# Mutating a minibinder against dihydrofolate reductase

Our target was dihydrofolate reductase from Verrucomicrobiota: MAMMKLKAIVAMSSNRVIGLDADLPWNLPEDLRWFKKLTMGHPIVMGRKTMDSIGKPLPGRRNIVVSRSLDEAPDGYDLIHDAGNVREELAEEDVVFLIGGAEIYRILLPDCDEVYLTYVFREYDGDTFLPPFEEDFELAEVMDRTEEFELRRYESKS

Our starting point was this 65-residue minibinder: KLFSRKLYIYAIRTFDDEDIERFEEFFEEFLEENGFFDEDDYEEYEELFYEAFDEFYEILEEENQ

Backbone model:
């Protein structure tokens, strides 16, 4: 009996920045194409700030927002009130992607089976940072490398 | 350049490069057909973008059947 795989997908600068003013500080279209390729057809789980930043549900994927403060799911979204319930509520899915933001990663990265990390080589100014996770994961694969970034897949040691 | 940074990122998260180019042409026609005149009406522009995006996505799904 296969269990659901919880995966994070995130781009992070060499100084751990993942955002600035609710936006990506870089312009890396190749990374966004990987995001599409990896997430298409799978549920994507996000916090309220990330939902607002994206603007509308992404087509071809089940869009799930985690929020304690929302009473009802916005149109096109499913709502989970507590990040701690994600595995239980989505247990029937094969693969689920966490797509951000920092608070979602802080709570749920320890529970992930895999992390797809776009390691952006340059440093960027930012106001949002990825919590440390690397001690509990091991690098399993380097999937792509450009002059600007390296896409890495990490697997949980547990 | 047809899209704001926000809307461009939204599009590239769903479409490949070839389809984005096709969507740009589709959206220009969509704006014309819907009588969009006020380039500073960002709220209406975004609403029309998302509406056109959903229609174009359905077109692509039908082509890929």
């Amino acid at each position: 009996m296969a269990m659901m795989k919880l995966k994070a997908i995130v781009a992070m600068s060499s100084n751990r920045v993942i955002g600035l003013d609710a936006d990506l500080p870089w312009n890396l279209p190749e990374d966004l194409r990987w995001f599409k390729k990896l997430t298409m057809g799978h549920p994507i789980v996000m916090g309220r700030k990330t939902m607002d930043s994206i603007g509308k549900p992404l087509p071809g994927r089940r869009n799930i927002v985690v929020s304690r403060s929302l009473d009802e799911a916005p149109d096109g979204y499913d709502l989970i009130h507590d990040a701690g319930n994600v595995r239980e509520e989505l247990a029937e899915e094969d693969v689920v992607f966490l797509i951000g933001g920092a608070e979602i990663y802080r709570i749920l990265l320890p529970d992930c089976d895999e992390v797809y990390l776009t390691y952006v080589f340059r440093e960027y100014d930012g106001d949002t940072f990825l919590p440390p996770f690397e001690e509990d994961f091991e690098l399993a694969e380097v999937m792509d490398r450009t002059e600007e970034f390296e896409l890495r897949r990490y697997e949980s040691k547990s | 350049k047809l899209f704001s940074r926000k809307l461009y990122i939204y599009a590239i998260r769903t479409f490949d490069d070839e389809d984005i180019e096709r969507f740009e042409e589709f959206f220009e026609e969509f704006l014309e057909e819907n009588g969009f005149f006020d380039e500073d009406d960002y709220e209406e522009y975004e609403e029309l973008f998302y509406e056109a995006f959903d229609e174009f996505y359905e077109i692509l799904e039908e082509e890929n059947q």

The site ran along two stretches of the target, Asp23 to Met40 and Asp52 to Arg61, offering hydrophobic side chains such as Leu32, Phe35 and Leu58, exposed loop backbone, and several charges. The binder faced it with its first helix, flanked by parts of the second and third.

Every structure and outcome I will describe was computed, not measured. Each variant was built on, and compared with, the best design so far, which I'll call the reference.

## Ile9→Lys + Glu24→Asp

Benchmarked against the starting design, this variant ranked higher for predicted binding. The binder's Ile9 had rested against target Leu32. Lysine kept that contact and added a salt bridge to target Asp23, while binder Arg13 also gained contact with Leu32. Binder residue 24 had no lasting hold on the target in either form, so I suspect the lysine, whose greasy stem and charged tip suited both neighbours. Both mutations entered the reference.

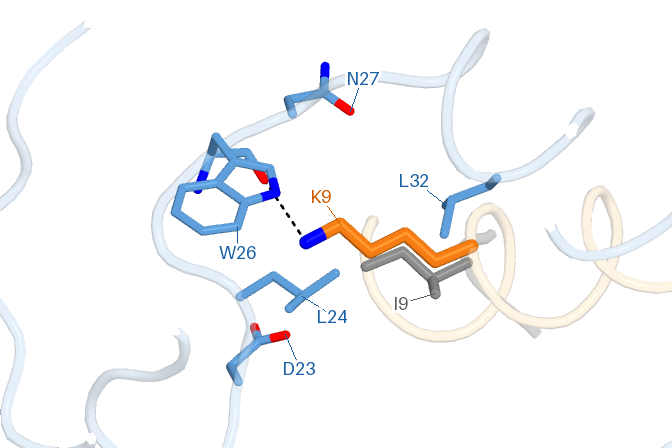
Ile9→Lys near target Asp23 and Leu32, with the old side chain in gray, the new one in orange and target residues in blue. Only one of the repeated predictions is pictured each time, with dashes for its possible hydrogen bonds; a bond that most other predictions lack is treated as absent in the text.

## Tyr42→Gln + Tyr45→Asn

This variant may well bind less tightly than the reference, according to the prediction. Neither third-helix position engaged the target before or after, so the contacts offered no explanation. Removing the rings might have unsettled the binder's own fold.

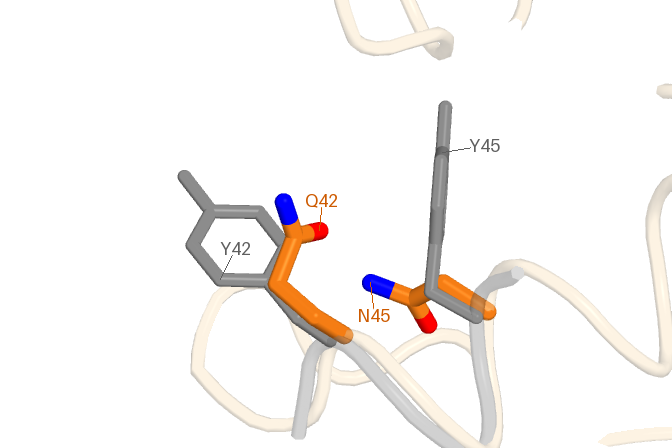
Tyr42→Gln + Tyr45→Asn, with no target residue near enough to draw.

## Ile12→Tyr + Arg13→Glu

Scored against the target, this pair gave a large loss in predicted affinity. Ile12 had lain against target Pro29 and Leu32. Arg13 had stretched across Leu32, Phe35 and Leu58, its backbone hydrogen-bonded to target Arg61. The variant could not be placed reliably, and either the bulky ring or the reversed charge could have been responsible.

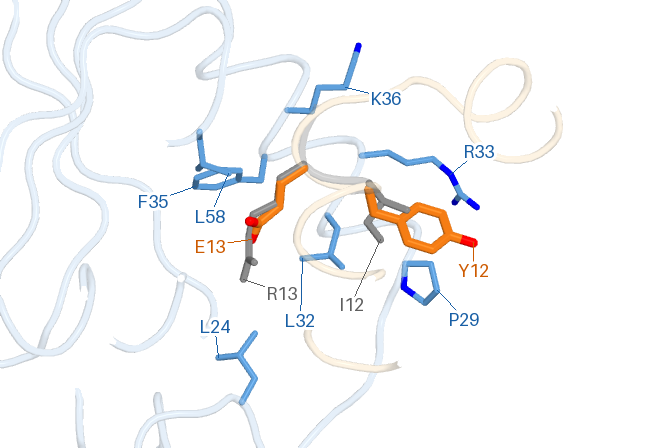
Ile12→Tyr + Arg13→Glu beside target Pro29, Leu32, Phe35 and Leu58.

## Arg13→Lys + Tyr50→Phe

The modelling suggested that these mutations weakened binding. Lys13 retained target Phe35, Leu58 and the backbone bond to Arg61, but lost Leu32. Phe50 leaned on target Lys56, as the tyrosine had. Perhaps lysine covered the hydrophobic patch less fully than arginine, though the missing hydroxyl at position 50 may also have mattered.

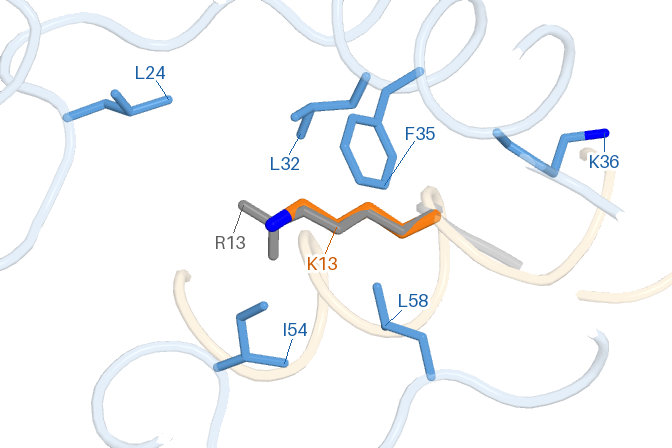
Arg13→Lys with target Leu32, Phe35 and Leu58.

## Lys6→Ser + Tyr10→Met

The modelled complex was likely much looser than with the reference. Tyr10 had nestled among target Ile54, Lys56 and Leu58 and hydrogen-bonded to the backbone of Pro57. Methionine kept that packing without the bond, and Ser6 gave up lysine's faint contact with target Ser53 to Gly55.

Elsewhere, binder Thr14 lost its hydrogen bond to Arg61, while binder Asp16 paired with target Lys36 and Asp17 settled against Arg33. I read that as a shift of the helix, possibly for want of a rigid ring.

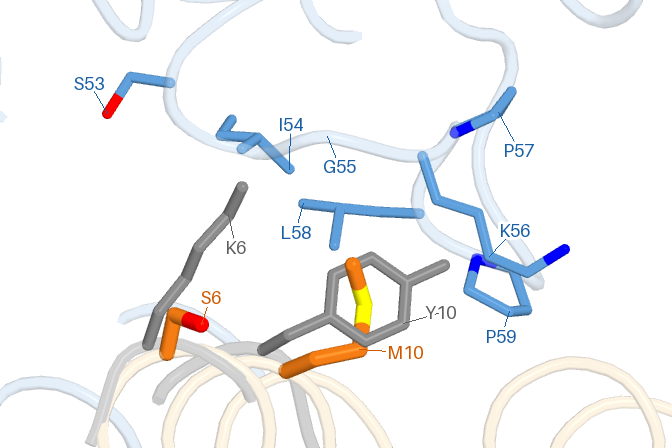
Lys6→Ser + Tyr10→Met along target Ser53 to Pro59.

## Ile12→Val + Arg13→Gln

Predicted affinity turned out lower. Gln13 preserved arginine's contacts but not its charge, while the shorter Val12 held target Leu32 and no longer reached Pro29. Either the lost charge or the reduced packing could account for the drop.

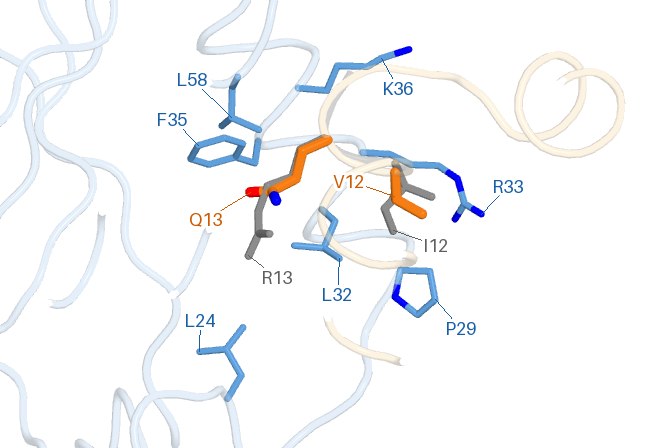
Ile12→Val + Arg13→Gln near target Pro29, Leu32, Phe35 and Leu58.

## Arg5→Gln + Tyr10→Phe

Against the reference, this variant ranked lower for predicted binding. Arg5 had formed a salt bridge with target Asp23 and hydrogen bonds to the backbone of Leu24 and Trp26; glutamine sustained none of these. Phe10 still sat among Ile54, Lys56 and Leu58 but had no hydroxyl to offer Pro57. Polar anchors had thus gone from both sides of the site.

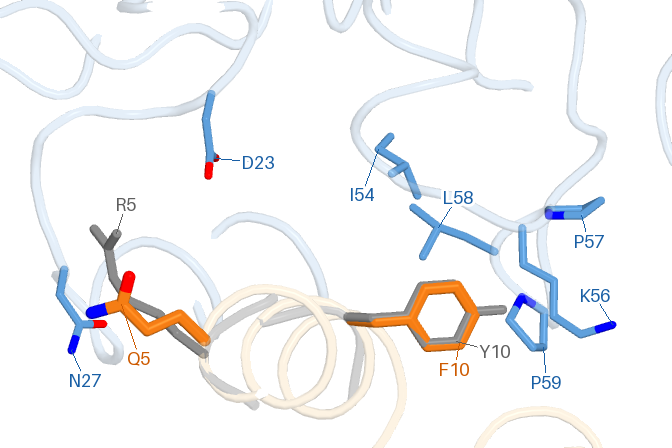
Arg5→Gln + Tyr10→Phe with target Asp23 and the Ile54 to Pro59 region.

## Tyr10→Phe + Asp54→Ser

By the prediction, this variant may well bind about as tightly as the reference, which stayed in place. Phe10 again lacked the hydrogen bond, but now also pressed against target Pro57 and Pro59. Binder Asp54 had only grazed Pro59, serine made no lasting contact, and Arg5 lost its salt bridge to Asp23. I inferred that the hydroxyl was dispensable here, which cast suspicion on Arg5→Gln in the previous variant.

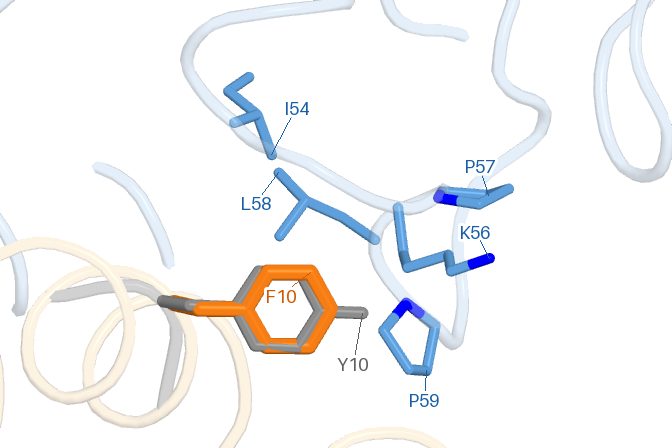
Tyr10→Phe among target Ile54, Lys56, Pro57, Leu58 and Pro59.

## Lys9→Val + Tyr10→Leu

This pair scored as a loss in predicted affinity. Val9 kept target Leu32 but could not pair with Asp23, and Leu10 retained only Lys56 of tyrosine's partners. The Thr14 bond to Arg61 also disappeared. New contacts, from binder Lys6 to target Ile54 and from Phe15 and Asp16 to Lys36, apparently did not compensate.

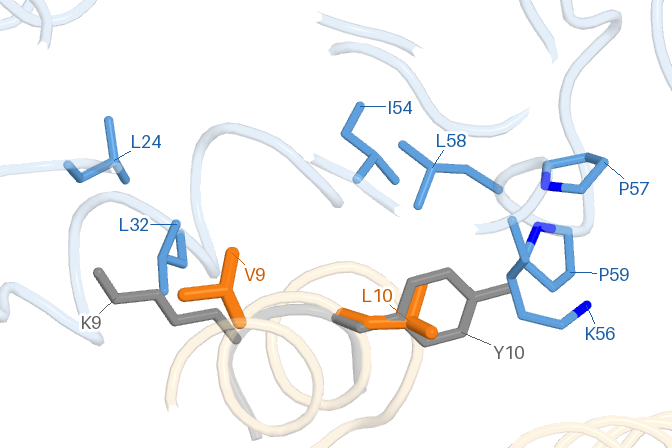
Lys9→Val + Tyr10→Leu with target Leu32, Ile54, Lys56 and Leu58.

## Asp17→Pro + Tyr50→Trp

My reading of the prediction was that binding weakened. Proline replaced a salt bridge to target Arg33 with simple packing, while Trp50 stayed against Lys56. Binder Asp16 picked up Lys36, but the Arg5 salt bridge and the Thr14 hydrogen bond were lost. Either proline's constrained backbone or the larger ring might have nudged the binder.

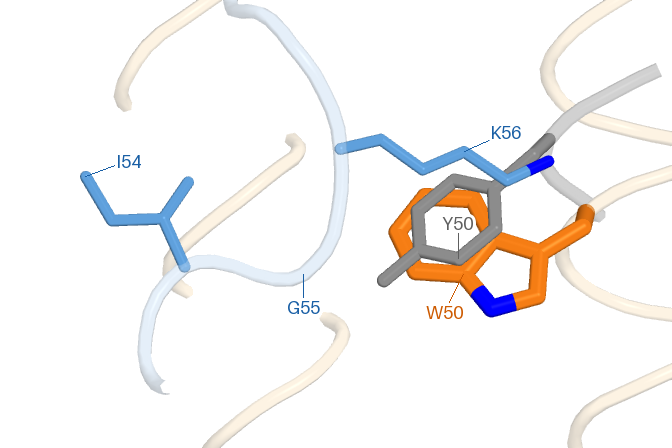
Tyr50→Trp beside target Ile54, Gly55 and Lys56.

## Arg13→Phe + Thr14→Gln

This complex was predicted to be far looser, and no dependable binding position emerged. Arg13 had covered the hydrophobic patch, and Thr14 had touched target Pro59 while hydrogen-bonding to Arg61. A rigid ring and a longer polar side chain may have fitted this closely engaged turn poorly.

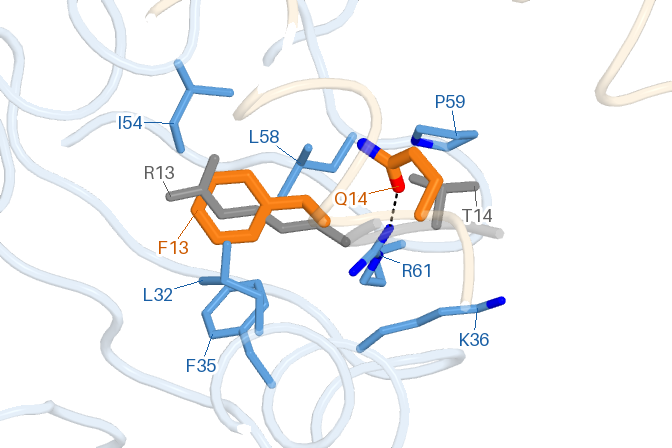
Arg13→Phe + Thr14→Gln near target Phe35, Leu58, Pro59 and Arg61.

## Lys9→Arg + Thr14→Gln

Computed affinity came out far lower, again without a trustworthy placement. Arginine kept the charge that lysine had presented to target Asp23, although with a bulkier tip. Because Thr14→Gln featured in both this variant and the previous one, I suspect that position beside Pro59 needed a compact residue, but the mutation was never tested alone.

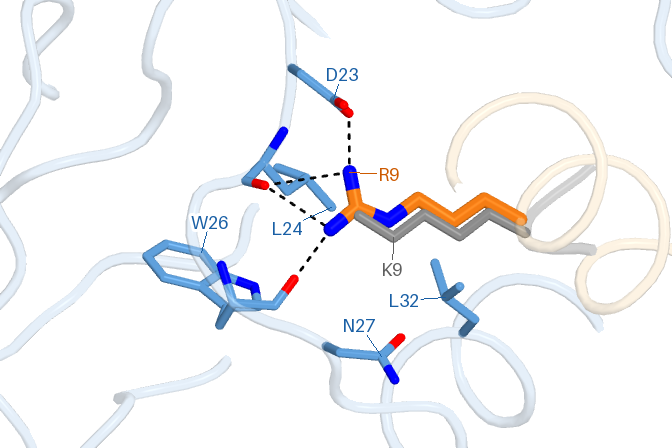
Lys9→Arg near target Asp23, Trp26 and Leu32.

## Phe15→Leu + Asp54→Gln

Set against the reference, this variant ranked higher for predicted binding. Leu15, in a binder loop, only brushed target Lys36, as phenylalanine had, and Gln54 gave up the faint contact with Pro59. The gains lay elsewhere: binder Asp16 formed a salt bridge with Lys36, and Tyr50 hydrogen-bonded to the backbone of target Ile54. The effect was therefore probably indirect, and I could not assign it to either mutation. Both entered the reference.

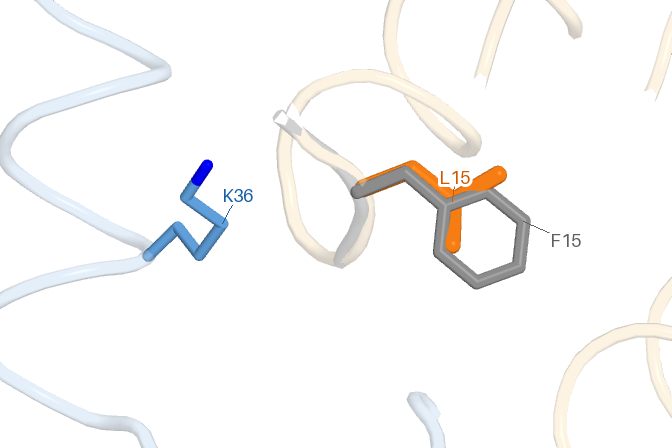
Phe15→Leu next to target Lys36.

## Asp16→Glu + Tyr42→Gln

This variant was expected to bind about as tightly as the new reference, and was not carried forward. Glu16 maintained the salt bridge to target Lys36, Gln42 remained out of contact, and binder Tyr10 added Pro59. Seeing Tyr42→Gln tolerated hinted that Tyr45→Asn had caused the earlier loss, though the background differed.

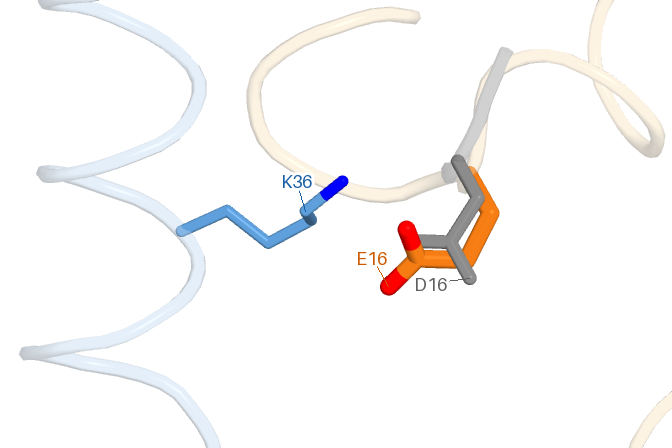
Asp16→Glu facing target Lys36.

## Glu21→Lys + Glu46→Asn

These mutations produced essentially no change in predicted affinity, so the reference stood. Neither binder position held the target before or after. Yet the Asp16 salt bridge and the Tyr50 hydrogen bond both vanished, a caution against crediting them too firmly for the earlier gain.

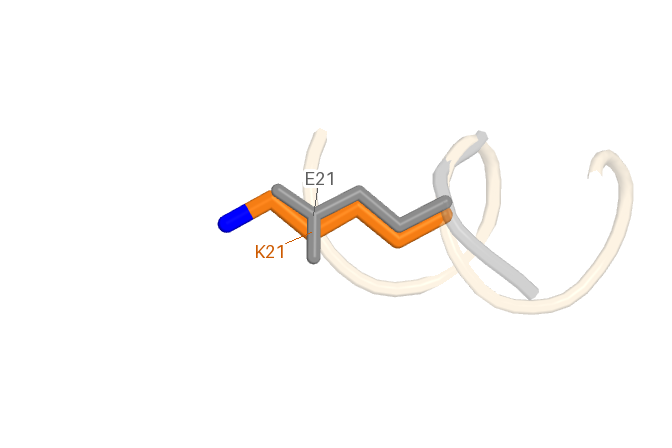
Glu21→Lys, with no target residue within drawing range.

## Tyr10→Arg + Glu47→Tyr

The calculation pointed to much weaker binding, with no credible arrangement of the complex. Tyr10 had filled the space by target Ile54, Lys56, Pro57 and Leu58, and Glu47 had formed a salt bridge with Lys56. Putting a positive charge near that lysine while removing its acidic partner was plausibly a poor combination.

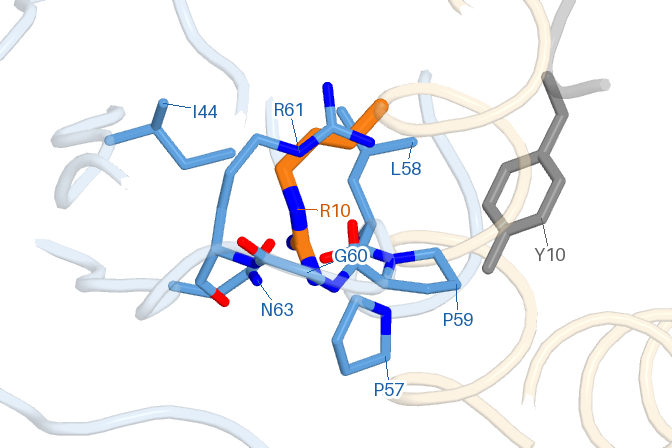
Tyr10→Arg, laid onto the reference's pose, near target Pro57 to Arg61.

## The final design

The best design overall carried Ile9→Lys + Phe15→Leu + Glu24→Asp + Asp54→Gln. Its interface was modelled with confidence, and its predicted binding far exceeded that of the start.

Here is its sequence: KLFSRKLYKYAIRTLDDEDIERFDEFFEEFLEENGFFDEDDYEEYEELFYEAFQEFYEILEEENQ

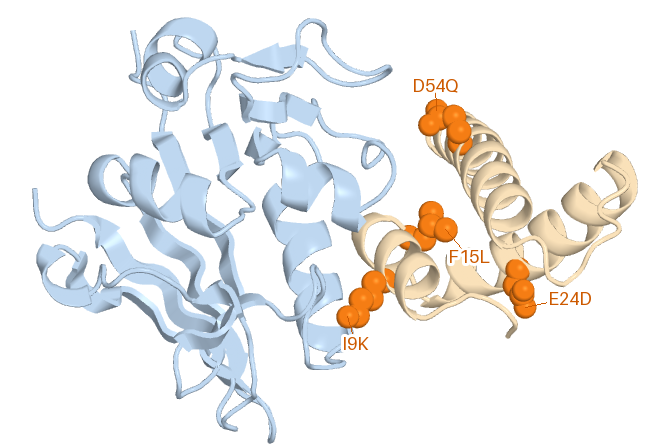
The final complex, target in pale blue and binder in pale orange, with side chains that differ from the start as orange spheres.

## What this target wants

With the caveat that mutations always came in pairs, the predictions favored an interface carried by the binder's first helix. They favored arginine at 5, bonding to the backbone of target Leu24 and Trp26, and lysine at 9, spanning Asp23 and Leu32. Position 10 suited an aromatic ring, tyrosine or possibly phenylalanine, against Ile54, Lys56 and Leu58. Isoleucine at 12 covered Pro29 and Leu32, arginine at 13 lay across Leu32, Phe35 and Leu58, and a compact threonine at 14 met Pro59 and Arg61.

Around that core, the best model placed acids at binder positions 16, 17 and 47, opposite target Lys36, Arg33 and Lys56, although the first seemed optional. Binder Tyr50 rested on Lys56, and Phe53 and Tyr57 on Pro59.

The predictions disfavored variants with a non-aromatic residue at 10, any tested replacement at 5, 12 or 13, glutamine at 14, or proline at 17. Positions with little or no target contact also deserved care, because changes there moved predicted binding in both directions.